# Mutating a nanobody against ApaG

The target is protein ApaG from Anaeromyxobacter dehalogenans: MSTAVTEGIEVTVRSTFRPERSEPGRFLFSYSVRVVNQGEAPAQLVSRHWIIVDANGEREEVVGDGVVGQQPHLEPGEHFEYTSFCVLKTPHGSMRGTYRMVRDDGQAFDATIAPFPLVVPGSLN

The starting nanobody, numbered sequentially rather than by an antibody scheme: QLQLVESGGGLVQAGGSMRLSCAASRNIDLFLVGWHRQAPGKQRELVAKILLDSINYADSVKGRFTISRDNTKNTVYLQMNSLKVEDTAVYYCAAHNDRTSETYWGQGTQVTVSS

Backbone model:
Amino acid sequence: MSTAVTEGIEVTVRSTFRPERSEPGRFLFSYSVRVVNQGEAPAQLVSRHWIIVDANGEREEVVGDGVVGQQPHLEPGEHFEYTSFCVLKTPHGSMRGTYRMVRDDGQAFDATIAPFPLVVPGSLN
Amino acid sequence: QLQLVESGGGLVQAGGSMRLSCAASRNIDLFLVGWHRQAPGKQRELVAKILLDSINYADSVKGRFTISRDNTKNTVYLQMNSLKVEDTAVYYCAAHNDRTSETYWGQGTQVTVSS
Repeated sequence: MSTAVTEGIEVTVRSTFRPERSEPGRFLFSYSVRVVNQGEAPAQLVSRHWIIVDANGEREEVVGDGVVGQQPHLEPGEHFEYTSFCVLKTPHGSMRGTYRMVRDDGQAFDATIAPFPLVVPGSLN
Repeated sequence: QLQLVESGGGLVQAGGSMRLSCAASRNIDLFLVGWHRQAPGKQRELVAKILLDSINYADSVKGRFTISRDNTKNTVYLQMNSLKVEDTAVYYCAAHNDRTSETYWGQGTQVTVSS
């Protein structure tokens, strides 16, 4: 689990290992994201940037419009939740990144996605 | 490439039921699959979506529509019950890969609900 607040936008992520969708050398994790606008002005999530690092130090980046095919517009107090997935070749690694947010007046900022681990239970021993 | 083919549309009386199918040319287990609809003169809207065990519905169809998938057939279904005239639209299947941001669309199937 991770949480961060940037300019009133709270981003919380929880990850879960999915053994039923995994096999040796291919470890699938689901992650659930909650984005809350705790600020006083509306904001729209327009794009995402993920940085993914596995136990071998191999880095992958994902840059794309929106999240799960959507660009949610959040009024103050509103939230948006979604689930997606990540596949690692190693039984542990991490994710972090940003969401590009845009205010109704066109001002943009990057809301931080604080680093969170992707861990197969027991693999760090 | 991924190809999507919708089927099951047609004419149905209000209060009736209909099931739409979206057949994929390959495995879509890790795709976000959704049904969208576009009524005449209106913008396309999301009706239902499914990714892993996560399912979401538009408020206008909750309790009446059910999305499901059969990964052995690479097919996603939309069961539509208690149909209303306002459900009349072209229904599109979309598959979105959240890792690549690629979205694939079917050609659509017409659903017409008569009073």

All structures and binding outcomes here are computational estimates, and none has been measured.

1. Do the binder mutations histidine 96 to phenylalanine, arginine 99 to asparagine and serine 101 to aspartate together help, hurt or make no difference? They are predicted to be about neutral. All three lie in CDR3. Phe96 rests against the target's Val68 and Gly69, as histidine does. Asn99 gives up a salt bridge to target Glu60 and contact with Phe85 for a hydrogen bond to target Tyr31 and contact with Cys86. Asp101 turns a hydrogen bond to target Arg48 into a salt bridge. Gains and losses may cancel, and the starting design remains the incumbent, the best so far.

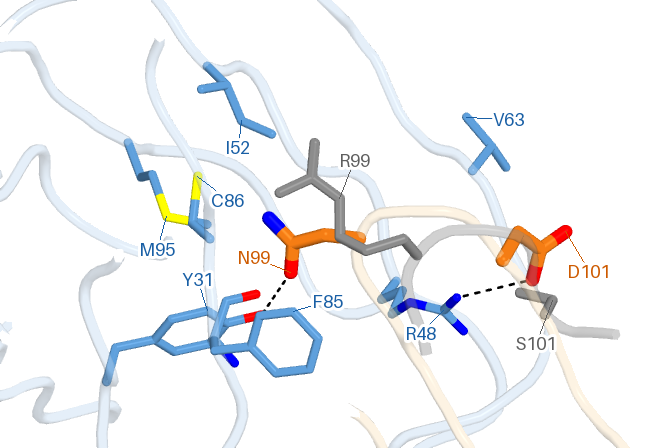
Arginine 99 to asparagine and serine 101 to aspartate near target Tyr31, Arg48, Phe85 and Cys86, with old side chains gray, new ones orange and target residues blue. Each close-up shows one of several predicted models, with close polar atoms joined by dashes; the description keeps to bonds found in a majority of the models.

2. Do leucine 32 to valine, leucine 51 to methionine and serine 101 to asparagine leave affinity unchanged? No, predicted affinity increases. In CDR2, Leu51 only grazes the target strand carrying Thr83, Ser84 and Phe85, whereas the longer, flexible Met51 lies against all three. Val32 in CDR1 keeps the contact with target Val68, and Asn101 keeps the hydrogen bond to target Arg48. Fuller packing along the strand is a plausible cause, though no mutation is tested alone. This candidate becomes the incumbent.

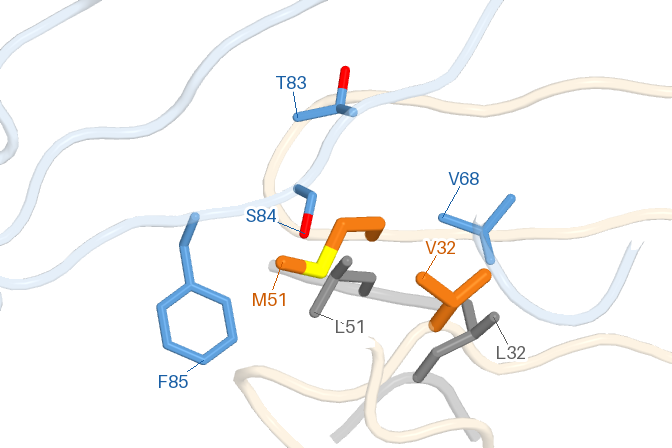
Leucine 51 to methionine and leucine 32 to valine, with target Val68, Thr83, Ser84 and Phe85.

3. Does combining valine 32 to isoleucine, serine 54 to aspartate and histidine 96 to leucine damage binding? It doesn't; modelled binding is about stable. Ile32 meets target Val68 as valine does, and Asp54 in CDR2 adds a hydrogen bond to its contact with target Thr83. Leu96 still touches target Val68 but loses Gly69, including a hydrogen bond to its backbone that a hydrocarbon side chain cannot make. One polar contact seems to be traded for another, and the incumbent stays.

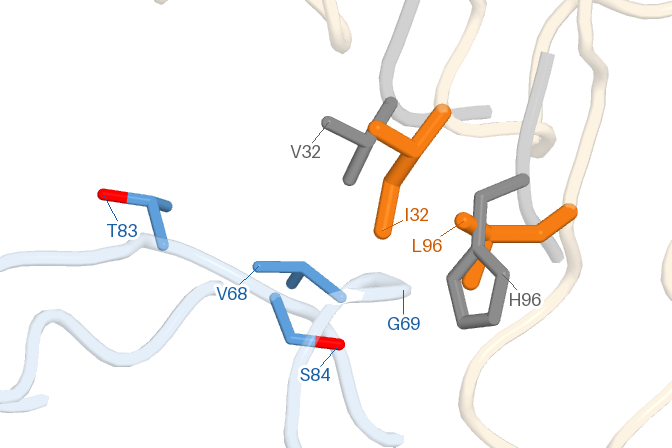
Histidine 96 to leucine and valine 32 to isoleucine, with target Val68, Gly69, Thr83 and Ser84.

4. Would the nanobody bind better or worse after aspartate 98 to glutamate? Better, by prediction. Asp98 in CDR3 holds target Arg48 through a salt bridge and a backbone hydrogen bond. It also sits against target Val68 and hydrogen bonds to that residue's backbone and to target Ser84. Glu98 preserves this network with the same charge and one more methylene, though it no longer packs against Ser84, and binder Met51 slips off target Thr83. The longer reach may ease the geometry, but the contacts show no clear reason for the gain. Glu98 is carried forward.

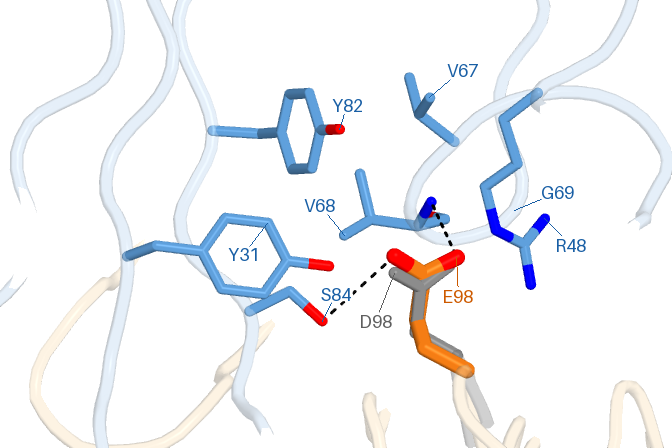
Aspartate 98 to glutamate, with target Arg48, Val67, Val68 and Ser84.

5. Does the candidate with histidine 96 to glutamate, glutamate 98 to tryptophan and asparagine 101 to leucine bind less well than the incumbent? Yes, it is predicted to bind less well. Trp98 abandons the polar network around target Arg48 and lies on target Phe85, Cys86 and Val87. Leu101 replaces hydrogen bonds to target Arg48 and the Val63 backbone with packing against Arg48, Trp50, Val62 and Gly64. Glu96 takes over a salt bridge to Arg48, but the whole binder shifts: its Lys49 loses a hydrogen bond to target Gln70, and its Asp53 approaches the like charge of target Glu20. The new hydrophobic contacts apparently fail to repay these changes, and the incumbent stands.

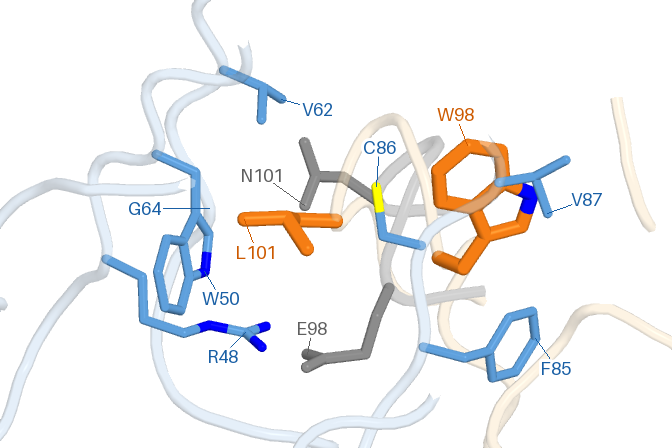
Glutamate 98 to tryptophan and asparagine 101 to leucine, with target Arg48, Trp50, Val62, Phe85, Cys86 and Val87.

6. Would serine 54 to aspartate, glutamate 98 to aspartate and threonine 103 to proline disrupt binding? No, together they enhance computed binding. Asp54 packs against and hydrogen bonds to target Thr83, which the incumbent's serine hardly reaches. Asp98 keeps the bonds to target Arg48 and Val68, loses the one to Ser84, and adds packing against Arg48 and Val67. Elsewhere, binder Lys49 gains a hydrogen bond to the backbone of target Glu81, while binder Met51 and Asn97 settle on target Thr83 and Phe85, respectively. Neither threonine nor proline at 103 touches the target consistently, so any effect there is probably indirect, perhaps a stiffening of CDR3. All three mutations enter the incumbent.

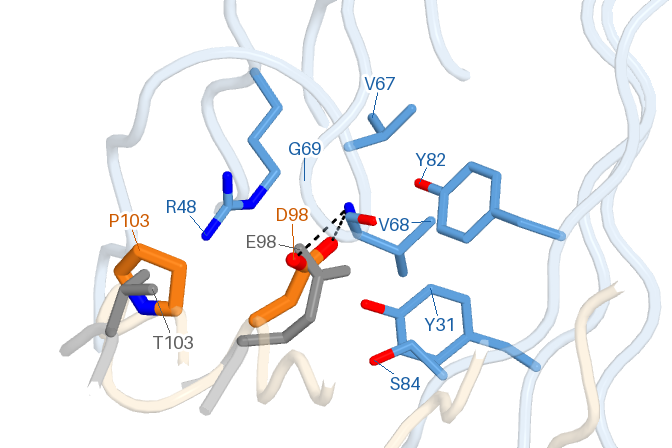
Glutamate 98 to aspartate and threonine 103 to proline, with target Arg48, Val67, Val68 and Ser84.

7. How does aspartate 98 to tyrosine rate: helpful, harmful or neutral? It is predicted to be very harmful. The candidate cannot be placed reliably on the target, so its new contacts are unknown. Tyrosine is bulky and uncharged, and it probably cannot stand in for a compact carboxylate between target Arg48 and the Val68 backbone. Asp98 stays.

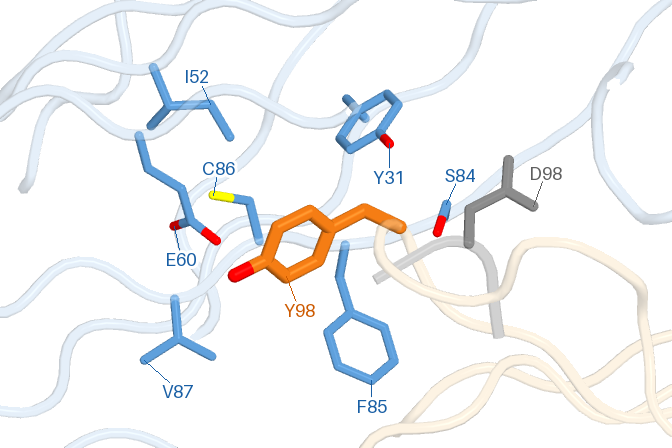
Aspartate 98 to tyrosine, with target Tyr31, Ile52, Glu60 and Phe85.

8. Does aspartate 54 to serine leave affinity as it is? No, modelled affinity actually rises. Ser54 both touches and hydrogen bonds to target Thr83, just as aspartate does, so the contacts do not explain the difference. A small neutral hydroxyl may do the same job at less cost than a charge that must shed some of its water. This candidate becomes the incumbent.

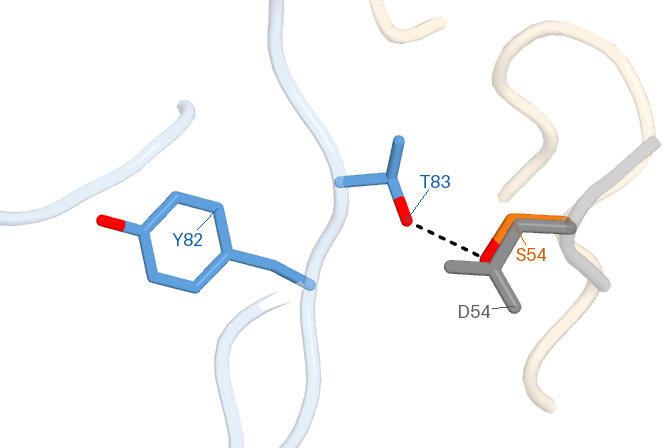
Aspartate 54 to serine, with target Tyr82 and Thr83.

9. Is binding damaged by serine 54 to glutamine, histidine 96 to leucine and aspartate 98 to phenylalanine? It is; predicted binding suffers badly, and no trustworthy arrangement of the complex emerges. The replaced residues engage target Thr83, Val68, Gly69 and Arg48. Losing the acid at 98 is the likeliest cause, since tyrosine alone there has a similar effect, but the other two mutations may contribute. None is kept.

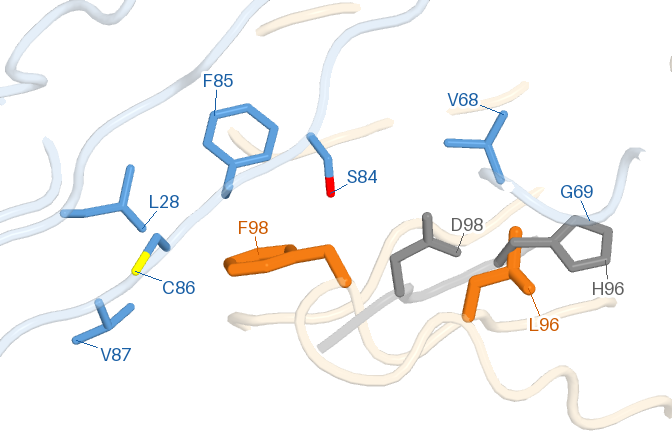
Aspartate 98 to phenylalanine and histidine 96 to leucine, with target Val68, Gly69, Ser84 and Phe85.

10. Would binding be better or worse after leucine 30 to proline, serine 54 to glutamine and asparagine 97 to methionine? Far worse, according to the prediction, which finds no dependable binding position. In the incumbent, Leu30 in CDR1 covers the target's hydrophobic Leu28 and Phe85, Asn97 also leans on Phe85, and Ser54 bonds to target Thr83. Proline could shrink that cover and bend the loop, while the two longer side chains may crowd the strand. These effects cannot be separated, and the incumbent is retained.

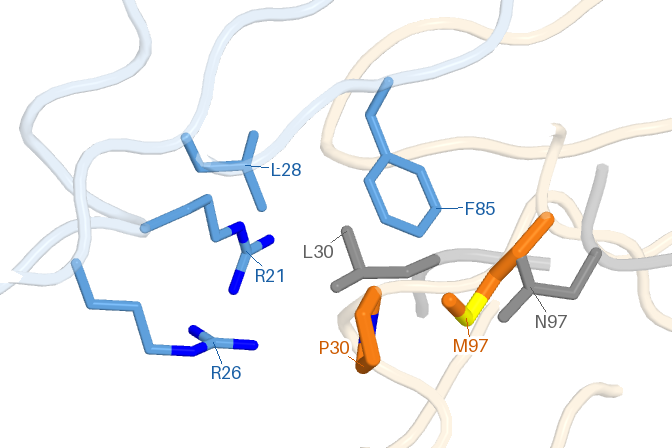
Leucine 30 to proline and asparagine 97 to methionine, with target Arg21, Arg26, Leu28 and Phe85.

11. Does the candidate with methionine 51 to leucine, histidine 96 to phenylalanine and asparagine 101 to aspartate bind less well than the incumbent? Yes, it is expected to bind far less well, and its placement is too uncertain to read contacts from. At stake are Met51's packing along target Thr83 to Phe85, His96's fit against target Val68 and Gly69, and Asn101's hydrogen bonds to target Arg48 and Val63. Leu51, Phe96 and Asp101 all occur in the first candidate, which matches the starting design, so their cost may depend on the surrounding sequence and the stronger comparison. The incumbent stays.

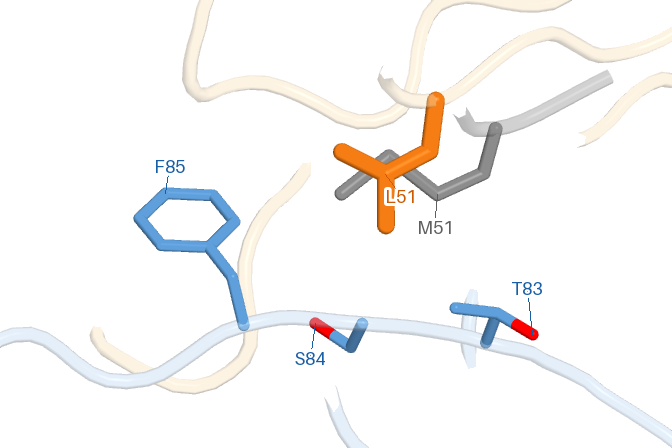
Methionine 51 to leucine, with target Thr83, Ser84 and Phe85.

12. Would histidine 96 to tyrosine disrupt binding? Yes, computed binding is severely disrupted. Tyr96 still lies against target Val68 and Gly69, and the losses appear elsewhere. Binder Lys49 loses its hydrogen bond to target Gln70 and its contact with Tyr82, and binder Asn97 leaves target Phe85. The larger ring with its hydroxyl may nudge neighbouring parts of the interface out of place. His96 is retained.

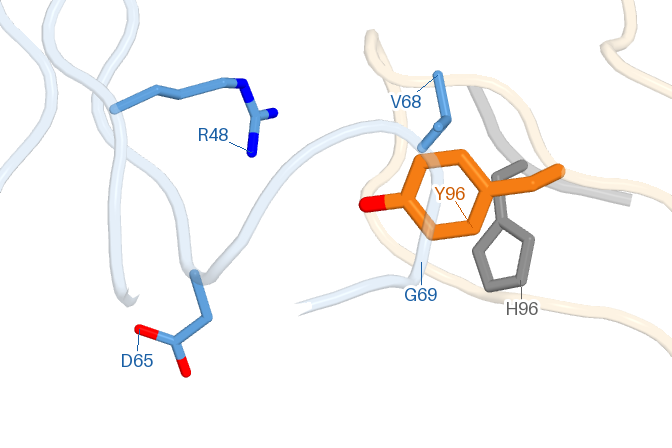
Histidine 96 to tyrosine, with target Arg48, Asp65, Val68 and Gly69.

13. Is valine 32 to glutamine a help, a hindrance or neutral? It is a large hindrance to predicted binding. Gln32 still reaches target Val68, but it offers a polar amide to a hydrophobic side chain, probably a poorer match than valine, leucine or isoleucine. Binder Lys49, Asn97 and Asp98 lose their packing against target Tyr82, Phe85 and Val67, respectively. New contacts from binder Asp29 to target Arg21 and from His96 to the target's Gly69 backbone do not appear to compensate. Val32 stays.

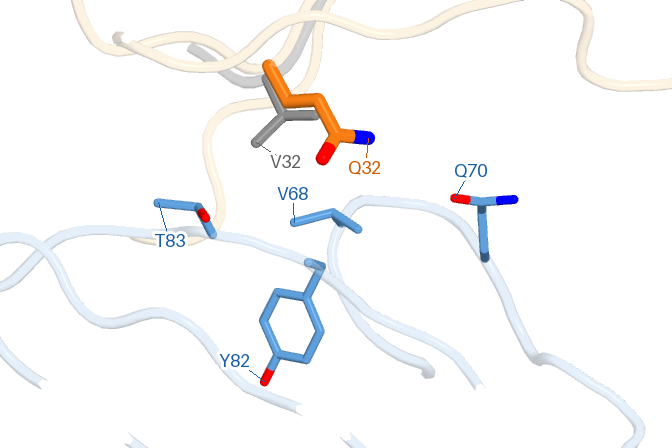
Valine 32 to glutamine, with target Val68, Gln70, Tyr82 and Thr83.

14. Does aspartate 98 to methionine leave affinity intact? No, predicted affinity drops steeply, and the model gives no convincing bound position. Methionine is flexible and slimmer than an aromatic ring, yet it cannot form the salt bridge to target Arg48 and is a poor partner for the Val68 backbone. This suggests that the missing carboxylate, more than ring bulk, explains the losses at position 98. The mutation is dropped.

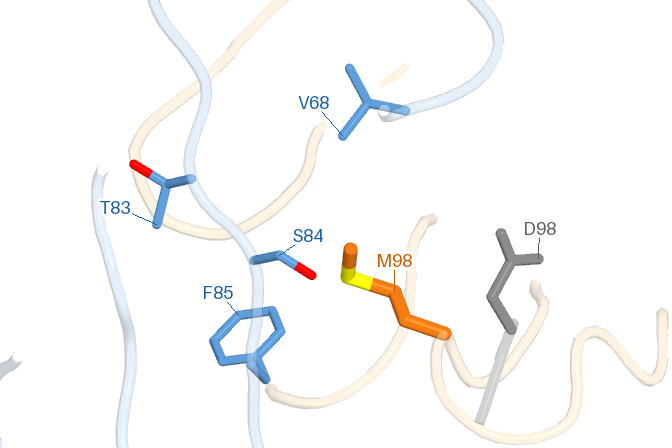
Aspartate 98 to methionine, with the old binder laid onto the new pose beside target Val68, Thr83, Ser84 and Phe85.

The best design overall is candidate 8, predicted to bind far better than the start and with a confidently modelled interface. Its net mutations are leucine 32 to valine, leucine 51 to methionine, serine 101 to asparagine and threonine 103 to proline.

Its sequence: QLQLVESGGGLVQAGGSMRLSCAASRNIDLFVVGWHRQAPGKQRELVAKIMLDSINYADSVKGRFTISRDNTKNTVYLQMNSLKVEDTAVYYCAAHNDRTNEPYWGQGTQVTVSS

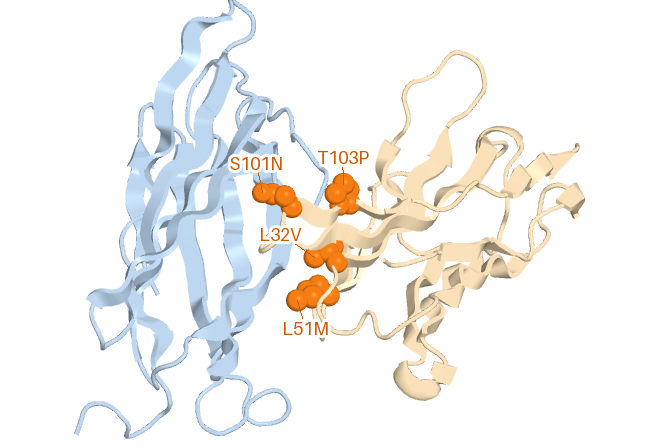
The whole final complex, with the target pale blue, the binder pale orange and the side chains that differ from the start as orange spheres.

What does ApaG want from a binder? Above all, the predictions favor an acid at binder position 98, facing target Arg48 and the Val68 backbone. Glutamate wins the only direct comparison, and aspartate serves in the best design. Nearby, binder Asn101 also hydrogen bonds to Arg48. Binder Arg99, Asp29 and Asp53 pair with target Glu60, Arg21 and Arg18, respectively, and binder Lys49 bonds to target Gln70 and Glu81, though none of these is tested alone.

Around this polar network, the predictions favor close packing by side chains of modest size: hydrophobic Val32 and the His96 ring at target Val68, Leu30, Met51 and Asn97 around target Phe85, and a small neutral Ser54 at target Thr83. Pro103 seems to help without a steady contact, since it is the only difference between candidate 2 and the better candidate 8. The changes to avoid, by these predictions, are aromatic or hydrophobic residues at 98, tyrosine at 96 and glutamine at 32. The last two show that a mutation can keep its own contacts and still cost others across the interface.